# Fitting an antibody to the loops of a DivIVA domain-containing protein

An aspartate flanked by a proline and a leucine ends a strikingly acidic stretch of our target, a DivIVA domain-containing protein. It belongs to a site made mostly of loops, where charged residues lie alongside aromatic and aliphatic ones.

Target sequence: MDESRRTPDGDIFTPPVVVRPPTRGARPYRRVEIYGRLVGKAYTAEDVAEFIRRAGVDDPDLDDPDLVGWRGGDATVWTAE

The binder is an antibody Fv, starting from these VH and VL sequences: VH: QVQLQESGPGLVKPSETLSLTCTVSGFSVSLSAWHWVRQAPGKGLEWLGVINGEGYKEYNTPFTSRLTISVDTSKNQFSLKLSSVTAADTAVYYCARIKDKALKHWGQGTLVTVSS VL: EIVLTQSPDFQSVTPKEKVTITCRASQSVSNALHWYQQKPDQSPKLLIKHASTLVSGIPSRFSGSGSGTDFTLTINSLEAEDAATYYCQQSEDSESTFGQGTKLEIK

Predicted structure:
Amino acid sequence: MDESRRTPDGDIFTPPVVVRPPTRGARPYRRVEIYGRLVGKAYTAEDVAEFIRRAGVDDPDLDDPDLVGWRGGDATVWTAE
Amino acid sequence: QVQLQESGPGLVKPSETLSLTCTVSGFSVSLSAWHWVRQAPGKGLEWLGVINGEGYKEYNTPFTSRLTISVDTSKNQFSLKLSSVTAADTAVYYCARIKDKALKHWGQGTLVTVSS
Amino acid sequence: EIVLTQSPDFQSVTPKEKVTITCRASQSVSNALHWYQQKPDQSPKLLIKHASTLVSGIPSRFSGSGSGTDFTLTINSLEAEDAATYYCQQSEDSESTFGQGTKLEIK
Repeated sequence: MDESRRTPDGDIFTPPVVVRPPTRGARPYRRVEIYGRLVGKAYTAEDVAEFIRRAGVDDPDLDDPDLVGWRGGDATVWTAE
Repeated sequence: QVQLQESGPGLVKPSETLSLTCTVSGFSVSLSAWHWVRQAPGKGLEWLGVINGEGYKEYNTPFTSRLTISVDTSKNQFSLKLSSVTAADTAVYYCARIKDKALKHWGQGTLVTVSS
Repeated sequence: EIVLTQSPDFQSVTPKEKVTITCRASQSVSNALHWYQQKPDQSPKLLIKHASTLVSGIPSRFSGSGSGTDFTLTINSLEAEDAATYYCQQSEDSESTFGQGTKLEIK
């Protein structure tokens, strides 16, 4: 049973923005992807919003599951532990 | 805030292609999923299909041979083409944006009449 | 195709009464069922998402319940402005579908 399997390209249920889990270390960050392409490092939720604004969204809702997929904790989680 | 506006000819002759465009403001068309829904006069809502910014599409099965939905990221628009129309395709056509798995944002709708 | 069947098709109701509209799915849609209100000559308006979550700005007299195949929209104290047609919609399947609609009229 492969619970991590996702439908291939074209799966409408996969949000366009994915925020990876926070890294460990002295200055944790979360990598941000747009459609699987890494666009940068976010140190706060506002950094994620800025990446999305630069991609053409005037007032991004980071709690919208059709826009942002949070992996390893929601928008309030910025440390690995 | 997200706004959607349908545009296109209000009258289409039988056997021709119905062509509509939805212009999106306040949101990049490339970062969401976009739906077409229609409603024949006096009838219920009929889902036609969806497209996302990377070209994923799904069409209502009866329409797969006649329906094309496409995205133009440079104009921040998405479009519908329905070929070989008949009077049964007379309807108000709505474009809509998904949010939180539901259709939150809708255009005002545009009536398309199929008549000779 | 997942067919959604609403009941009743039409109901004439008195203000302040409780109104219940049902939606039955031909197969499970989990909680991926949403309710819309449409007034004449207007676009549909989302009321309830995920079976029971009230959308911001919608009056609290509206509520939704259910899971799987049987869903209910409730208007606890009907107001004259609630005269409209109500639709359920499922988003569990990649091909989304709507119910046939329930028209409410106010006596």

All structures and binding effects here are model predictions, and experiments might show something different. Numbering runs sequentially along each chain and follows no antibody scheme. Each variant is compared with the template, meaning the best design up to that point.

## CDR-H1 and the neighboring heavy-chain loops

What happens if we swap VH Gly26 to Leu, at the start of CDR-H1? Predicted binding is reduced. The glycine only brushes target Val57 and Asp58, and with leucine the complex has no reliable modelled arrangement. Glycine takes up little room and allows unusual backbone angles, and either property may matter here.

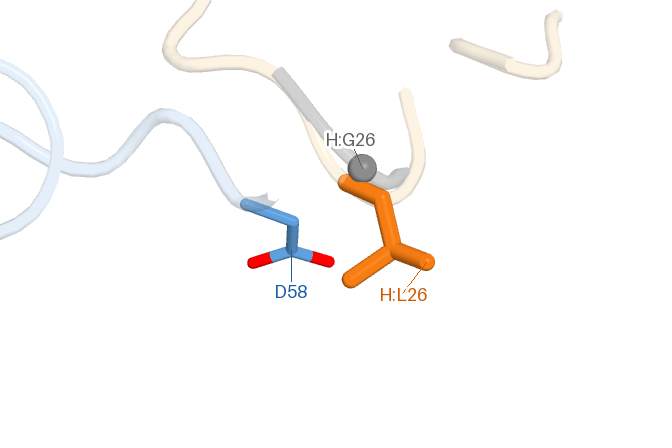
VH Gly26 to Leu is laid onto the template's pose near target Asp58, with the old residue in gray, the new in orange and the target in blue. In every panel, a dashed line is a polar contact in that particular model; the text counts only contacts that most of the models share.

Further along the loop, how does VH Leu31 to Arg fare? This variant is a poorer predicted binder. Leucine rests against a nonpolar patch formed by target Pro16, Ala55 and Val57, whereas the arginine variant cannot be placed with confidence. The likely difficulty is fitting a long, charged side chain among hydrocarbon groups.

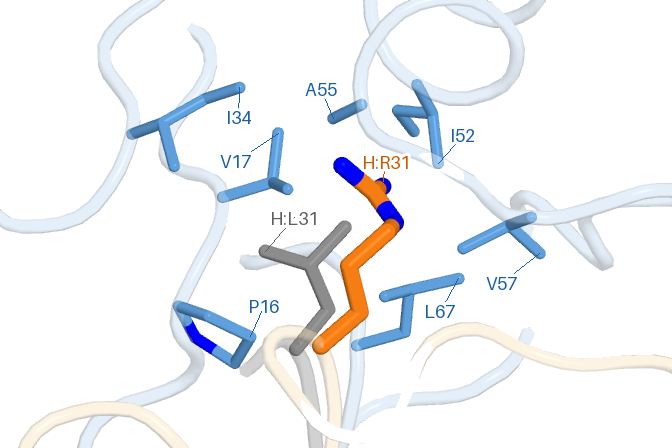
VH Leu31 to Arg is overlaid on the template's pose, with target residues including Pro16, Ala55 and Val57.

What does the same side chain do in the swap of VH Phe27 to Arg? It reduces predicted binding. The phenyl ring lies against target Val57 and Leu67, and no dependable pose emerges once it is replaced. Although this stretch of the target is rich in aspartate, the ring's immediate partners are hydrophobic and probably suit arginine badly.

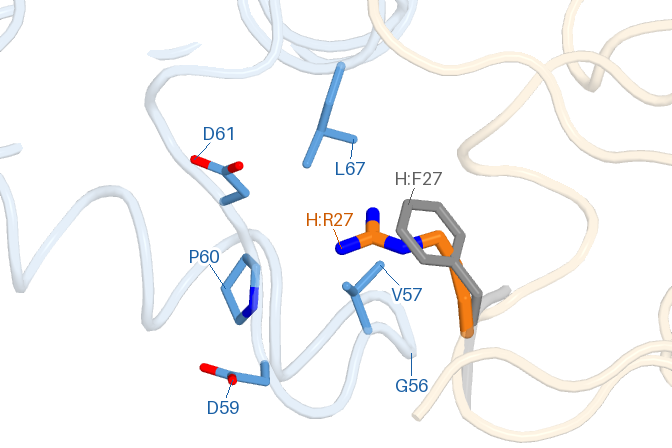
VH Phe27 to Arg is shown on the template's pose, near target Val57, Asp59, Asp61 and Leu67.

Over in CDR-H2, what should we expect from VH Gly53 to Met? The result is a poorer predicted binder. Glycine makes only glancing contact with target Tyr35, and the methionine variant's placement is uncertain. A light contact need not mean spare room: the added side chain may crowd the target or strain its own loop.

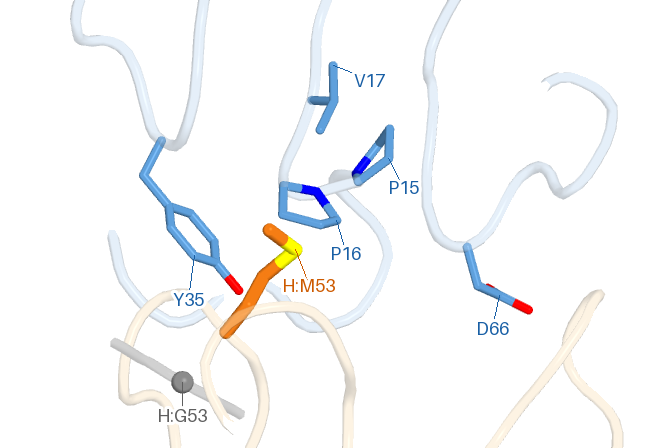
VH Gly53 to Met is laid onto the template's pose, with target residues including Pro15, Pro16 and Tyr35.

In CDR-H3, what comes of swapping VH Lys101 to Tyr? Predicted binding falls. Lysine lies against target Asp66, forming a salt bridge through its side chain and a hydrogen bond through its backbone. The variant gives no trustworthy pose, but a neutral tyrosine cannot keep the charge pair, which plausibly accounts for the loss.

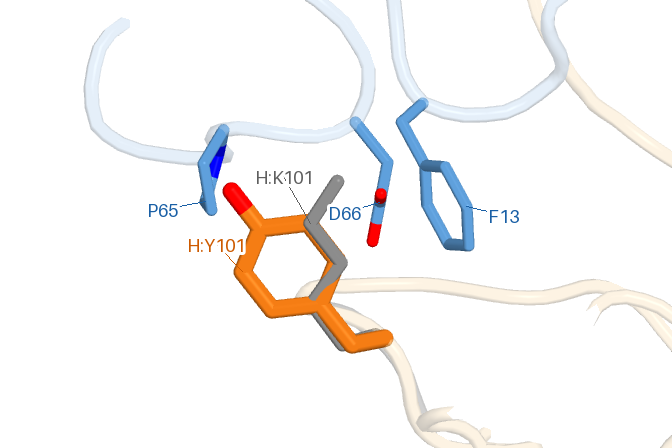
VH Lys101 to Tyr is overlaid on the template's pose beside target Phe13, Pro65 and Asp66.

Suppose we put an acid in this loop, with VH Ile98 to Asp? We get a poorer predicted binder. Isoleucine touches target Asp66, so an aspartate in its place would presumably bring two negative charges together. That repulsion is an inference, since the variant has no well-defined bound arrangement.

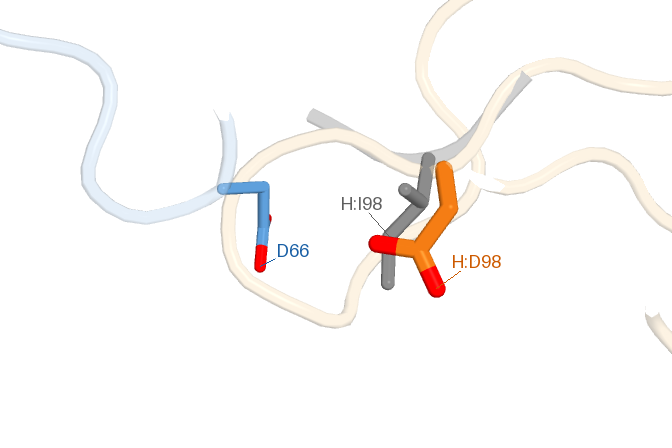
VH Ile98 to Asp is shown on the template's pose next to target Asp66.

## The middle of CDR-H1

What if we remove a side chain altogether, taking VH Leu31 to Gly? Predicted binding is reduced. Glycine has nothing with which to cover target Pro16, Ala55 and Val57 as leucine does, and the complex is no longer modelled with confidence. Lost packing and a looser loop could both contribute.

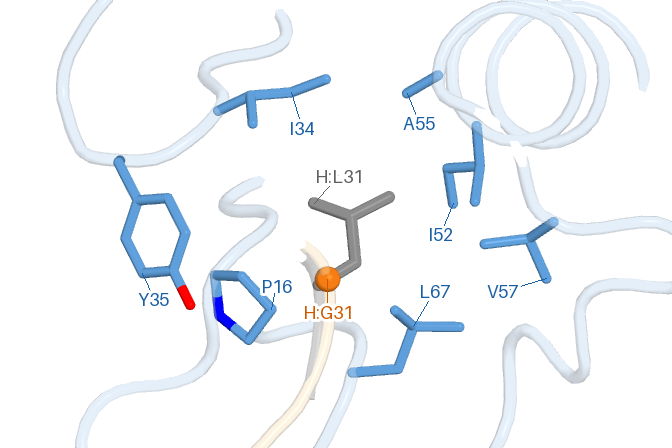
VH Leu31 to Gly is laid onto the template's pose, among target residues including Pro16, Ile34, Ala55 and Val57.

How about a larger nonpolar group, VH Leu31 to Phe? This too is a poorer predicted binder. No reliable set of contacts replaces those of the leucine. Hydrophobicity alone appears insufficient, perhaps because a flat, rigid ring fits the patch less well than a smaller, branched side chain.

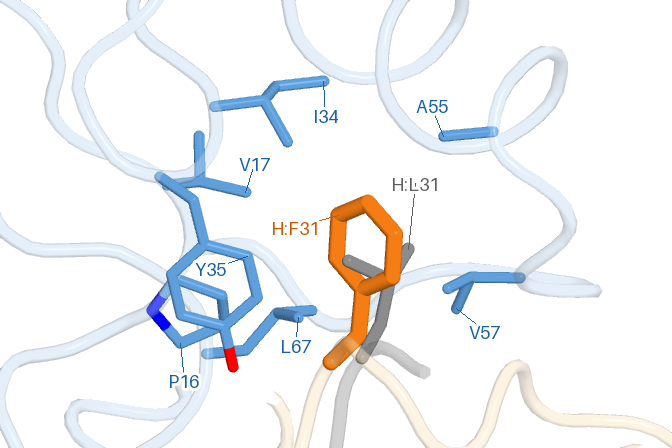
VH Leu31 to Phe appears with target residues including Pro16, Val17, Ala55 and Val57.

And if the ring carries a hydroxyl, as in VH Leu31 to Tyr? Again predicted binding drops. The pose is uncertain, so we cannot tell whether tyrosine reaches the leucine's nonpolar partners. Taken together, arginine, glycine and both aromatics suggest that this position is selective for size and shape as well as chemistry. The template keeps its leucine.

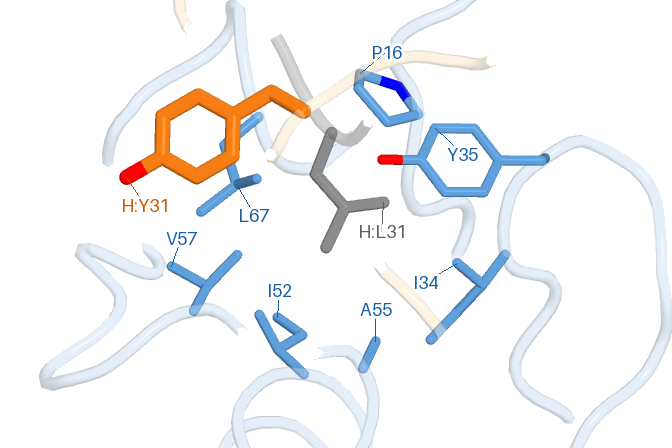
VH Leu31 to Tyr appears with target residues including Pro16, Ile52, Ala55 and Val57.

One residue earlier, what is the effect of VH Ser30 to Gly? Predicted binding is essentially unchanged. The serine's backbone hydrogen-bonds to target Tyr35, while glycine merely grazes that residue. Apparently the bond contributes little, or its loss is offset in some way the contacts do not show. Serine stays.

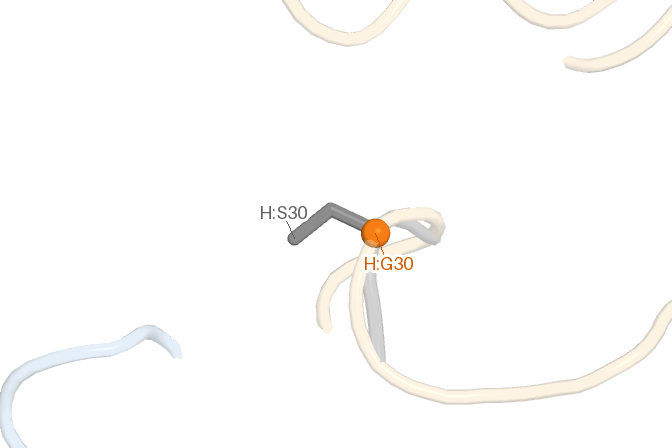
VH Ser30 to Gly is shown with no target residue close enough to draw.

What about another serine in the loop, with VH Ser28 to Met? That swap makes a poorer predicted binder. The serine nestles against target Gly56, and their backbones share a hydrogen bond. With methionine there is no convincing pose. Backbone bonds require the chains to approach closely, and a longer side chain may interfere with that approach.

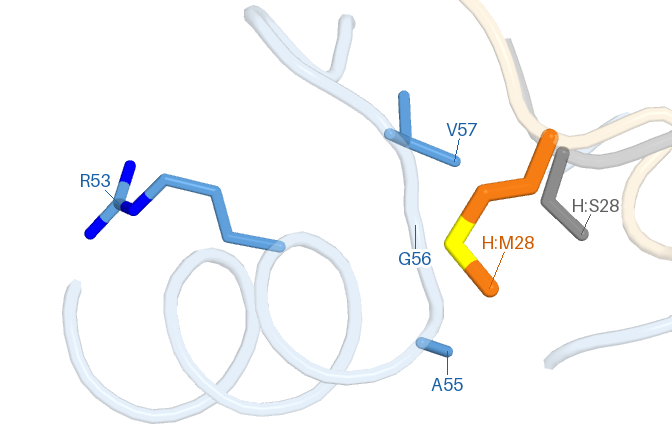
VH Ser28 to Met is overlaid on the template's pose beside target Arg53, Ala55, Gly56 and Val57.

## In and around CDR-H3 and CDR-H2

How does the design respond to VH Asp100 to Gly, in CDR-H3? Its predicted binding stays about the same. The aspartate hydrogen-bonds through its backbone to target Asp64 and Asp66 and leans on target Pro65. Glycine retains only the bond to Asp66. Removing a negative charge near an acidic loop may compensate for the lost contacts. The starting design remains the template.

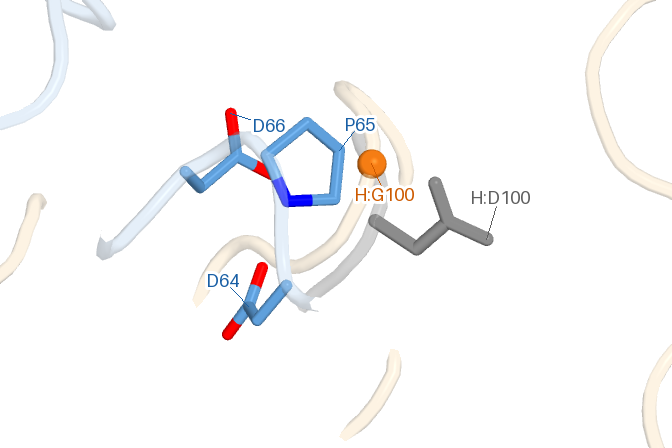
VH Asp100 to Gly is shown with target Asp64, Pro65 and Asp66.

On the flank of CDR-H2, what follows from VH Lys57 to Thr? The variant is a better predicted binder and becomes the template. Neither residue makes a lasting contact with the target, so the contacts do not explain the gain. An indirect effect on loop shape is possible, as threonine favors an extended backbone.

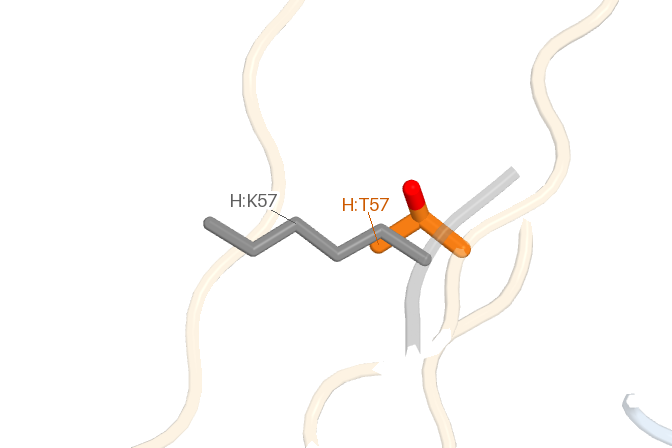
VH Lys57 to Thr is shown without target residues, none being near enough to draw.

With that threonine in place, what does VH Glu54 to Leu do? It improves predicted binding, and the swap is carried forward. Both side chains lie against target Tyr35, so the partner is the same while the chemistry differs. Leucine offers the ring a nonpolar surface, probably a better match than a carboxylate that prefers water. Shedding a negative charge may also help against an acidic target.

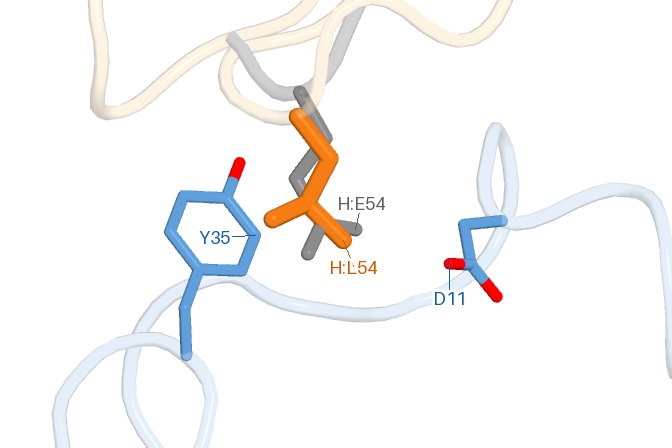
VH Glu54 to Leu is shown with target Asp11 and Tyr35.

Back in CDR-H3, what would you expect of VH Ile98 to Arg? Predicted binding is greatly improved, and this variant becomes the template. Where isoleucine simply touches target Asp66, arginine adds a salt bridge to it and also lies against target Phe13. A long side chain with a flat, positive tip suits an acid and an aromatic ring alike. The opposite result with aspartate at this position supports a role for charge.

The binder also shifts on the target. VH Ala33 and Val50 gain contact with target Phe13, and VH Asn52 gains a hydrogen bond to the backbone of target Ile12. In exchange, VH Leu31 parts from target Val57, VH Tyr56 parts from target Gly10, and VH Gly53 loses a backbone hydrogen bond that it makes to target Tyr35 in the preceding template. The benefit may therefore reflect the whole rearrangement as well as the salt bridge.

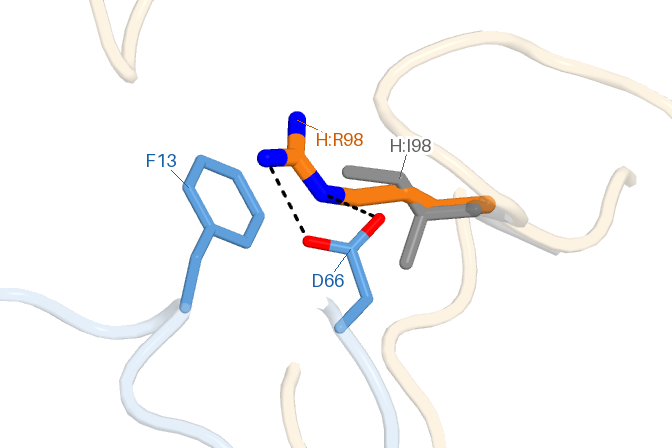
VH Ile98 to Arg is shown with target Phe13 and Asp66.

What of a charge reversal nearby, VH Asp100 to Lys? It leaves predicted binding much as it was. The template's aspartate sits close to the like charge of target Asp64. Lysine keeps the backbone hydrogen bonds to target Asp64 and Asp66, lies along target Asp63 and Asp64, and forms a salt bridge with target Asp61. Meanwhile, VH Tyr56 loses its contact with target Ile12.

That loss may cancel the gain, or the new charge pair may be worth little in water. Since glycine also makes no clear difference here, the backbone seems to matter more than the side chain. The template keeps the aspartate.

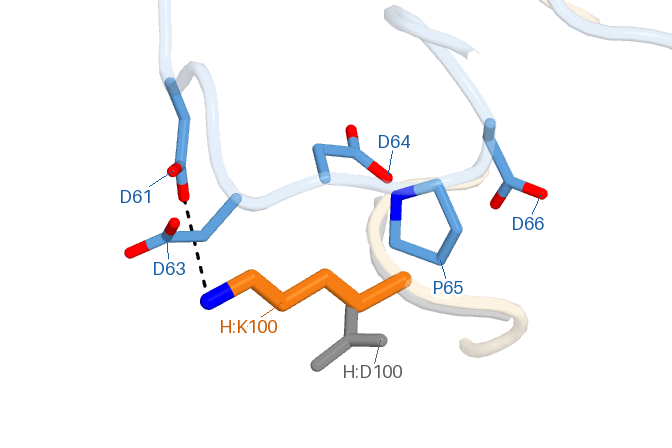
VH Asp100 to Lys is shown with target Asp61, Asp63, Asp64, Pro65 and Asp66.

## CDR-H1 and CDR-L3

Returning to CDR-H1, how does VH Ser30 to Leu compare? It is neither a better nor a poorer predicted binder to any clear degree. Leucine preserves the backbone hydrogen bond to target Tyr35 and adds packing against that residue. With both glycine and leucine tolerated, this position looks permissive, and the swap is not kept.

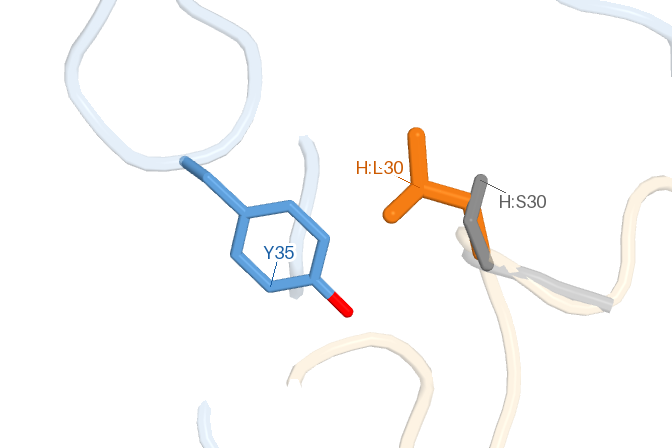
VH Ser30 to Leu is shown beside target Tyr35.

And on the light chain, what happens with VL Ser94 to Tyr, in CDR-L3? Predicted binding is effectively unchanged, so the template stands. Serine scarcely reaches target Phe13, whereas tyrosine spreads across target Asp11, Ile12 and Phe13 and hydrogen-bonds to that aspartate. The cost of displacing water and ordering a target loop may absorb whatever the larger interface offers.

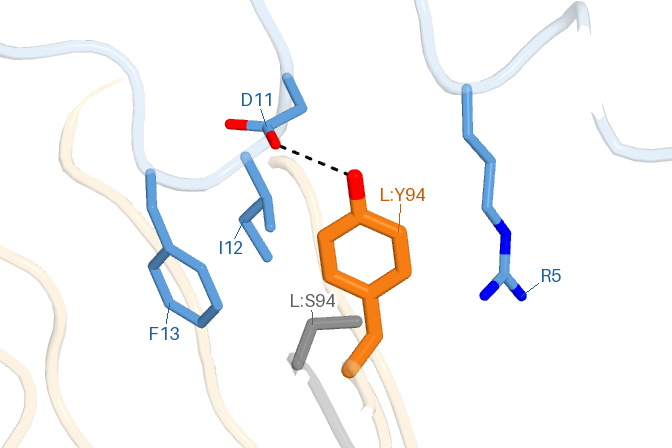
VL Ser94 to Tyr is shown with target Arg5, Asp11, Ile12 and Phe13.

## The interface as a whole

The best design overall combines VH Lys57 to Thr, VH Glu54 to Leu and VH Ile98 to Arg. It is a far better predicted binder than the start, and its interface is modelled with confidence.

Its sequences are: VH: QVQLQESGPGLVKPSETLSLTCTVSGFSVSLSAWHWVRQAPGKGLEWLGVINGLGYTEYNTPFTSRLTISVDTSKNQFSLKLSSVTAADTAVYYCARRKDKALKHWGQGTLVTVSS VL: EIVLTQSPDFQSVTPKEKVTITCRASQSVSNALHWYQQKPDQSPKLLIKHASTLVSGIPSRFSGSGSGTDFTLTINSLEAEDAATYYCQQSEDSESTFGQGTKLEIK

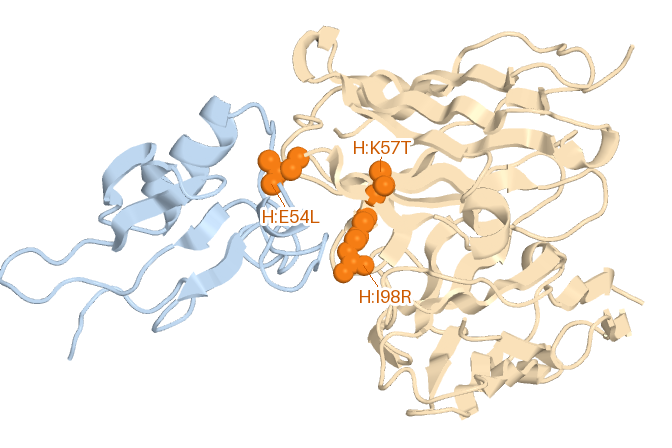
The whole final complex is shown with the target in pale blue, the binder in pale orange and the changed side chains, VH Leu54, Thr57 and Arg98, as orange spheres.

So what does this target want from a binder? Facing its acidic loop, the predictions favor well-placed positive charges in CDR-H3. VH Arg97 pairs with target Asp64, VH Lys99 with target Asp61, and VH Arg98 with target Asp66 while also touching target Phe13. Lysine is preferred to tyrosine at VH 101, although in the final pose it holds target Asp66 only through its backbone.

Elsewhere the predictions favor nonpolar side chains of suitable shape: VH Phe27 against target Val57 and Leu67, VH Leu31 against target Pro16 and Ala55, and VH Leu54 against target Tyr35. VH Ala33 and Val50 meet target Phe13, while VH Asn52 and Tyr56 hydrogen-bond to the backbone near the target's N terminus. Small residues are favored at VH 26 and 28, where binder and target backbones pair, and at VH 53. Threonine is preferred to lysine at VH 57 despite having no steady contact.

The predictions argue against bulk at those small positions, an acid at VH 98, arginine at VH 27 or 31, and glycine or an aromatic ring in place of VH Leu31. Added contacts at VH 30, VH 100 and VL 94 bring no clear predicted benefit.